The target is acyl-CoA thioester hydrolase YbgC from Alphaproteobacteria.

Target sequence: MTHRFPVRVYYEDTDMGGIVYHANYLKFIERARSAWVRDLGIDQNAMRERDGVIFAVRRVEADYLGPAKFDDALEVETRTVQVTGARLVMEQVVTRGAVRLFQAVVTVVCVNEAGQPARLPANIRLQLH

Starting minibinder: MSETEEISLDPKGTLTLKFGFFTIDAVKTPEGFHAIIELNEADPDNLFDKLIEPAMRRLSRLFKLLEEQ

The two are predicted to dock like this:
Amino acid sequence: MTHRFPVRVYYEDTDMGGIVYHANYLKFIERARSAWVRDLGIDQNAMRERDGVIFAVRRVEADYLGPAKFDDALEVETRTVQVTGARLVMEQVVTRGAVRLFQAVVTVVCVNEAGQPARLPANIRLQLH
Amino acid sequence: MSETEEISLDPKGTLTLKFGFFTIDAVKTPEGFHAIIELNEADPDNLFDKLIEPAMRRLSRLFKLLEEQ
């Protein structure tokens, strides 16, 4: 099951030569994860305020495969690879048309205010099956 | 939470940047580079989101400098 999130590159995303900063791919994929979570009906503000839990990135393994430029129309594809009680592993790919520019495997955990593992929301836990 | 940066380059060309509570290990590839970013300790305040951008910009500048040598 693959979620798709469009991103248009603006000058704020780029260096002086119009090339996307490497850090901004991480921002693009974070926005895509947030949109995916929202599409599942999860209110992250309510999670933090009422339940004292948040999603936190534990690990990103990334390949930077090619540049993106000002005004490129990109797409972030997100799919779940593994889901456990407290851990979510996702593959995220940034493309321009058929060209893959960036790929990452992202490990996210749900944590409480003390930094201890907390359970993922049930609708996320059901994603793989 | 430490904000002190530590940088190393191993003989095989892996650049390691320690930036507070997370580490970036990166190596050049023909297409660009491969990076592993890991949190070294719990991050209950989710400070990673605020710190990763300057860390990645530092990494990018370091790779550019290495290419010029």
């Amino acid at each position: 099951m693959t979620h798709r999130f469009p991103v248009r590159v603006y000058y704020e995303d780029t260096d002086m030569g119009g090339i996307v900063y490497h850090a901004n791919y991480l921002k693009f994929i974070e926005r895509a994860r947030s949109a995916w979570v929202r599409d599942l009906g999860i209110d992250q503000n309510a999670m933090r305020e009422r339940d004292g839990v948040i999603f936190a990135v534990r690990r990103v393994e990334a390949d930077y495969l090619g540049p993106a430029k000002f005004d490129d129309a990109l797409e972030v594809e997100t799919r779940t690879v593994q889901v456990t009680g407290a851990r979510l592993v996702m593959e995220q790919v940034v493309t321009r048309g058929a060209v893959r520019l960036f790929q990452a495997v992202v490990t996210v955990v749900c944590v409480n205010e003390a930094g201890q593992p907390a359970r993922l929301p049930a609708n996320i836990r059901l994603q793989l099956h | 939470m430490s904000e002190t940066e530590e940088i190393s380059l191993d003989p095989k060309g892996t650049l390691t940047l320690k930036f507070g509570f997370f580490t970036i290990d990166a190596v050049k590839t023909p297409e660009g580079f491969h990076a592993i970013i890991e949190l070294n300790e719990a991050d209950p305040d989710n400070l990673f989101d605020k710190l990763i951008e300057p860390a990645m910009r530092r990494l990018s500048r370091l790779f550019k400098l290495l290419e010029e040598q």

Every structure and binding effect we discuss is computed rather than measured.

## Mutant 1: position 42

We begin with isoleucine in place of the binder's Ala42. Set against the incumbent, our best design so far and for now the starting one, this is predicted to be an equivalent binder. The larger loop residue keeps alanine's contact with target Gly115 and reaches Val111 too, without evident benefit.

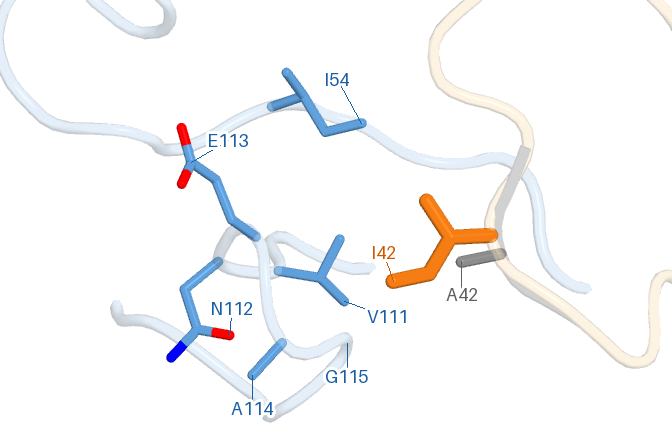
Isoleucine (orange) replaces Ala42 (gray, overlaid on the new pose) near target Val111 and Gly115 (blue). Each close-up shows one of several predicted models, with close polar atoms joined by dashes; the text counts only contacts that most of the models share.

## Mutant 2: position 53

With aspartate in place of Glu53, predicted affinity comes out even with the incumbent's. Both acids rest against target Ala23 and form a salt bridge to Lys27, so the shorter one apparently suffices on this helix.

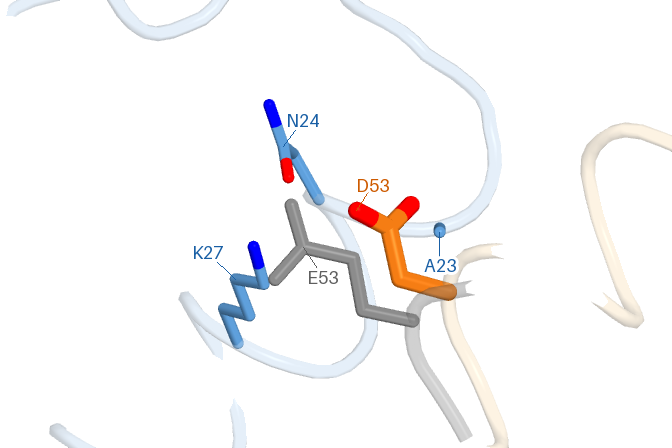
Aspartate replaces Glu53 near target Ala23, Asn24 and Lys27.

## Mutant 3: positions 46 and 60

With isoleucine in place of Asn46 and glutamine in place of Ser60, the modelled binder appears to underperform the incumbent. Loop position 46 loses its faint touch on target Ile54 and Phe55, while position 60 trades a hydrogen bond to target His22 for packing. Either could be responsible.

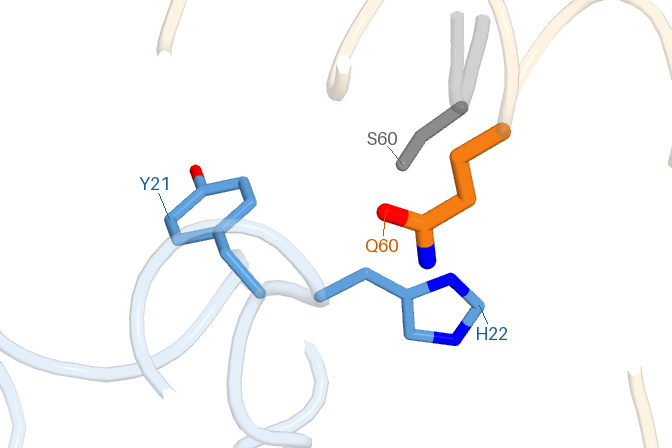
Glutamine replaces Ser60 near target Tyr21 and His22.

## Mutant 4: positions 44 and 53

Tyrosine in place of Pro44, with isoleucine in place of Glu53, gives a weaker predicted binder than the incumbent. Tyrosine abandons proline's contacts with target Glu113 and Gly115. Isoleucine touches target Ala23 and Lys27 but cannot form the salt bridge. We cannot separate these losses.

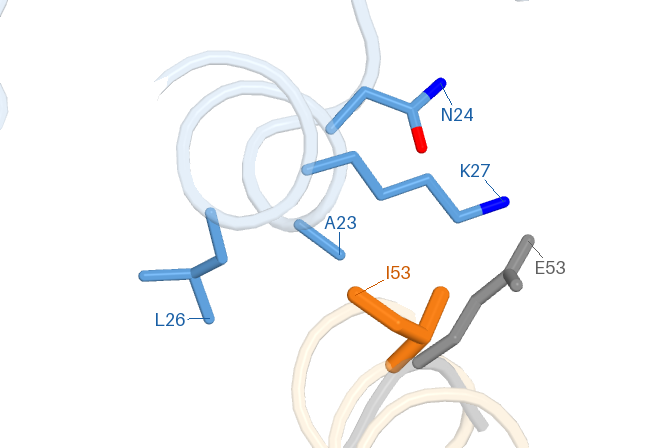
Isoleucine replaces Glu53 near target Ala23, Leu26 and Lys27.

## Mutant 5: positions 46 and 53

Now take glutamate in place of Asn46 and aspartate in place of Glu53. Computed affinity comes out behind the incumbent's. Aspartate keeps the bridge to target Lys27 and is harmless alone, so suspicion falls on Glu46, which loses asparagine's light contact with target Ile54 and Phe55.

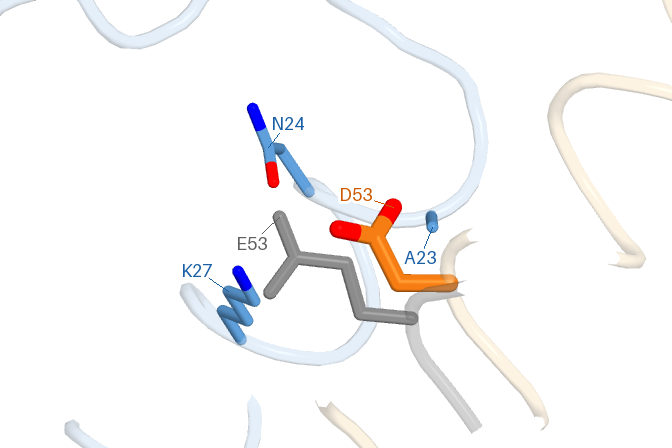
Aspartate replaces Glu53 beside target Ala23, Asn24 and Lys27.

## Mutant 6: position 43

With arginine in place of Asp43, the binder is predicted to match the incumbent. Aspartate only grazes target Ile54, whereas arginine makes a backbone hydrogen bond with target Val57, and its loop neighbours gain packing. Those added contacts bring no clear advantage, so we keep the starting design.

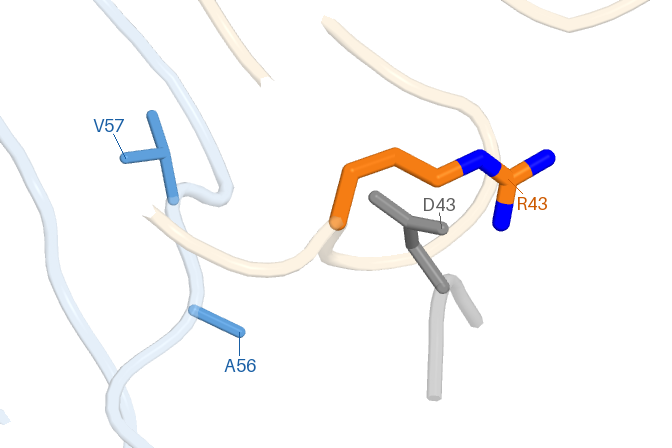
Arginine replaces Asp43 near target Ala56 and Val57.

## Mutant 7: positions 33 and 48

Isoleucine in place of Phe33, with valine in place of Phe48, yields a binder computed to be equivalent to the incumbent. Position 33 lets go of target His22, and position 48 of target Val57. The strand's backbone hydrogen bond to target Tyr64 survives, which may explain why losing the rings is tolerated.

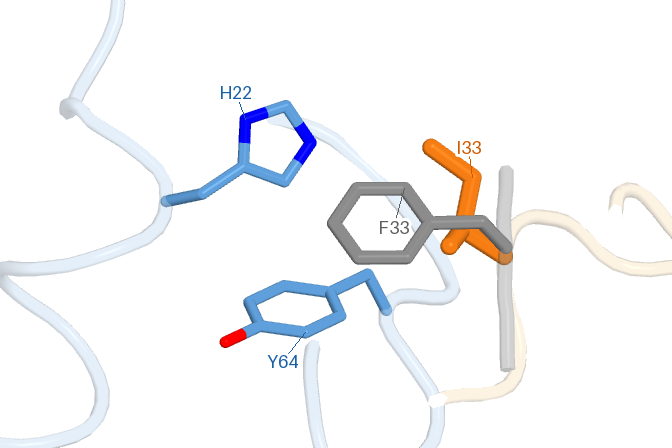
Isoleucine replaces Phe33 near target His22 and Tyr64.

## Mutant 8: positions 42 and 60

Next come isoleucine in place of Ala42 and arginine in place of Ser60. Predicted affinity comes out ahead of the incumbent's. Position 42 moves from target Gly115 onto Ala56, Arg58 and Val111. Position 60 gives up its hydrogen bond to target His22 and lies against Tyr21, whose ring suits arginine's long, flat-ended side chain.

Since Ile42 alone makes little difference, we infer that Arg60 matters, by itself or in partnership with it. Both replacements carry forward.

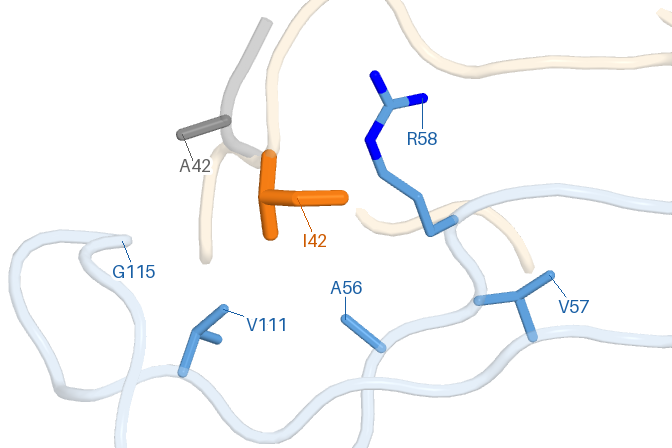
Isoleucine replaces Ala42 near target Ala56, Arg58 and Val111.

## Mutant 9: position 53

With aspartate in place of Glu53, the modelled binder appears to match the new incumbent. Again either acid pairs with target Lys27, suggesting that side-chain length matters little here.

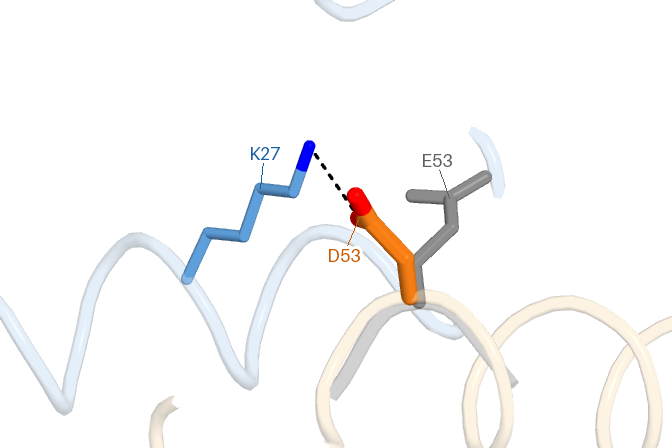
Aspartate replaces Glu53 beside target Lys27.

## Mutant 10: position 38

Threonine in place of Glu38 makes a weaker predicted binder than the incumbent. On the binder's strand, glutamate lies along target Arg59 and forms a salt bridge with it. Short, neutral threonine hardly reaches Arg58 or Arg59. Losing that pairing is a plausible cause, though some loop contacts also disappear.

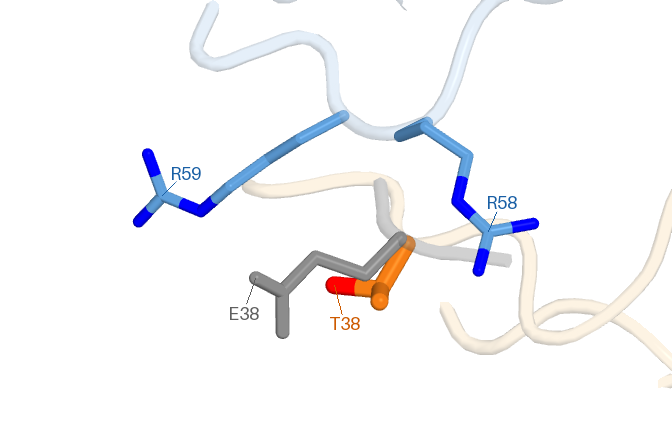
Threonine replaces Glu38 near target Arg58 and Arg59.

## Mutant 11: positions 42 and 49

With glutamate in place of both Ile42 and Asp49, computed affinity comes out far behind the incumbent's. Position 42 retreats from target Ala56, Arg58 and Val111 to Gly115, position 49 remains near the like charge of target Glu30, and the whole binder shifts. Lost packing and repulsion may both contribute, but neither replacement is tested alone.

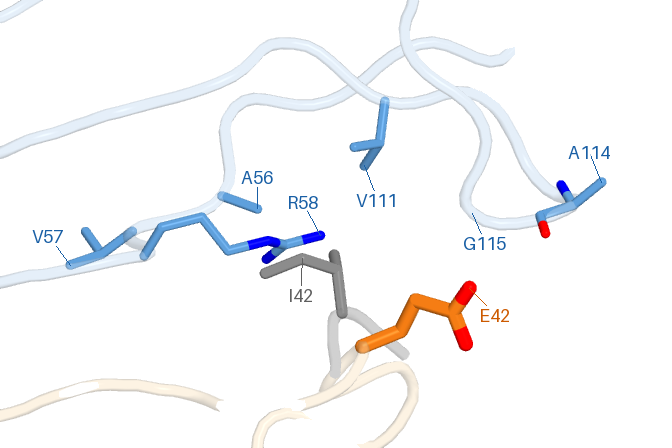
Glutamate replaces Ile42 near target Ala56, Arg58, Val111 and Gly115.

## Mutant 12: position 55

With isoleucine in place of Ala55, the binder is predicted to outbind the incumbent. Alanine has no lasting target contact, and isoleucine merely brushes target Leu26, so direct contacts explain little. Perhaps the added hydrophobic bulk helps seat the helix. This replacement carries forward.

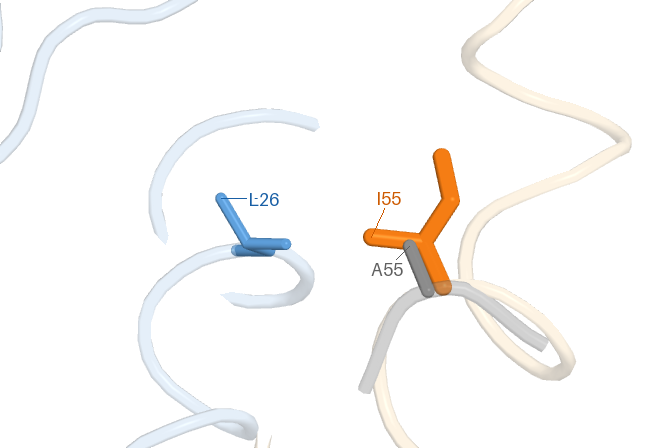
Isoleucine replaces Ala55 near target Leu26.

## Mutant 13: position 31

Valine in place of Glu31 gives a binder predicted to be equivalent to the new incumbent. Glutamate rests on target Leu65, while valine only skims Tyr64 and Leu65. This loop contact seems to contribute little.

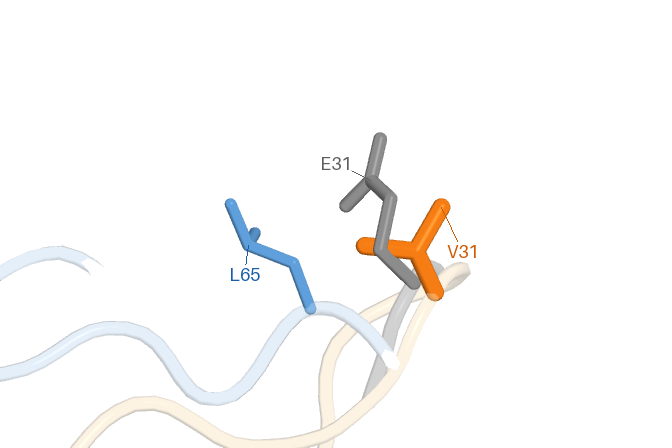
Valine replaces Glu31 near target Leu65.

## Mutant 14: positions 49 and 52

Consider lysine in place of Asp49 and valine in place of Ile52. Modelled affinity comes out level with the incumbent's. Lysine removes the like charge beside target Glu30 but sacrifices a salt bridge to Arg33. Position 52 keeps target Lys27 and exchanges Glu30 for Leu26. Gains and losses may cancel.

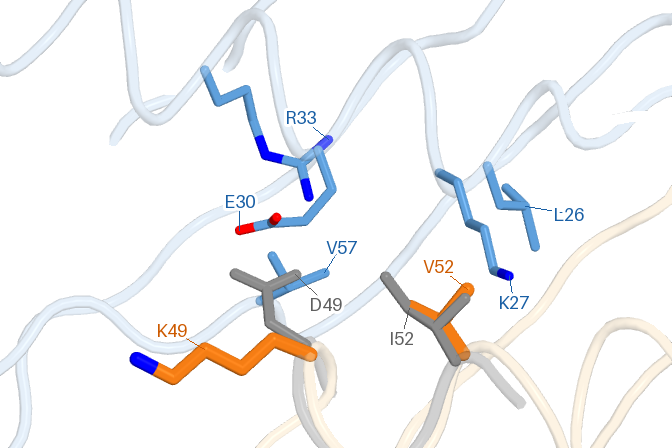
Lysine replaces Asp49 and valine replaces Ile52 near target Leu26, Lys27, Glu30 and Arg33.

## Mutant 15: positions 42 and 56

With glutamate in place of both Ile42 and Met56, the binder is expected to match the incumbent. Glu42 loses isoleucine's hydrophobic packing but this time forms a salt bridge with target Arg58. Glu56 retains methionine's contacts with target Ala23 and Asn24 and adds hydrogen bonds to the backbone of Leu26 and Lys27. These polar contacts may offset the losses, which include binder Glu53's salt bridge.

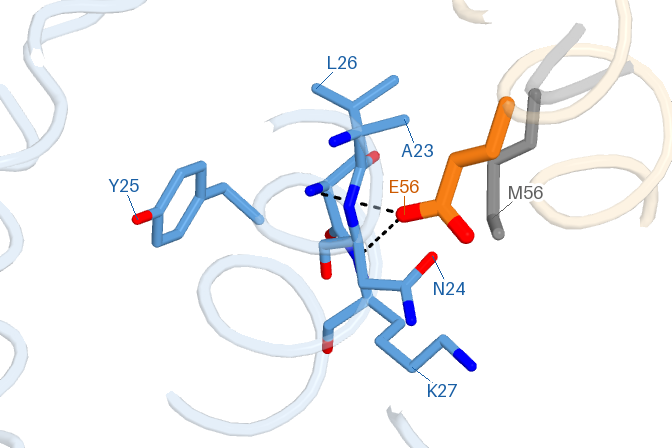
Glutamate replaces Met56 near target Ala23, Asn24, Leu26 and Lys27.

## Mutant 16: position 36

Valine in place of Ile36 is computed to give as good a binder as the incumbent. Both branched side chains suit a strand, and both lie against target Arg59 and Glu61, so the extra carbon looks dispensable.

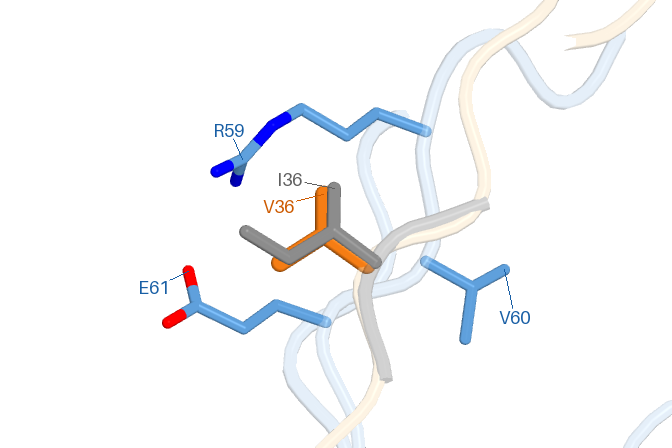
Valine replaces Ile36 near target Arg59, Val60 and Glu61.

## Mutant 17: position 59

With tryptophan in place of Leu59, predicted affinity comes out far behind the incumbent's. Leucine touches target Ala23, and tryptophan reaches Leu26 and Phe102 as well. Added contacts do not explain the drop, though the large ring may crowd the space between helix and target.

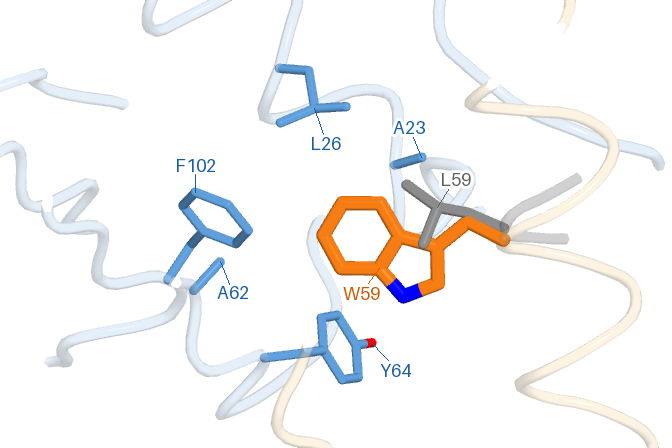
Tryptophan replaces Leu59 near target Ala23, Leu26, Tyr64 and Phe102.

## What this target wants

The best design overall carries Ile42, Ile55 and Arg60. It is predicted to bind far better than the start, and its interface is modelled with confidence.

Its sequence is: MSETEEISLDPKGTLTLKFGFFTIDAVKTPEGFHAIIELNEIDPDNLFDKLIEPIMRRLRRLFKLLEEQ

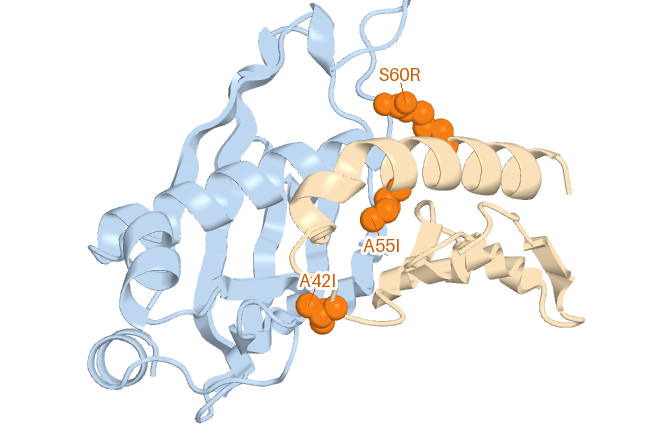
The final complex shows the target in pale blue and the binder in pale orange, with side chains that differ from the start as orange spheres.

The predictions favor a binder strand, positions 33 to 39, whose backbone pairs with the target's strand from Arg58 to Tyr64. Somewhat smaller hydrophobic residues are tolerated at 33 and 36, but position 38 prefers glutamate to threonine opposite target Arg59.

In the binder's loop, they favor keeping Asn46 and perhaps Pro44, although both are only replaced alongside other residues. Isoleucine at 42 fits the patch around target Ala56 and Val111, while glutamate there is tolerated in one combination and fares badly in another.

Along the binder's helix, they favor arginine at 60 against target Tyr21, isoleucine at 55 near target Leu26 and, less certainly, either acid at 53 facing target Lys27. They argue against pairing glutamates at 42 and 49, and against tryptophan at 59, where the more compact leucine does far better.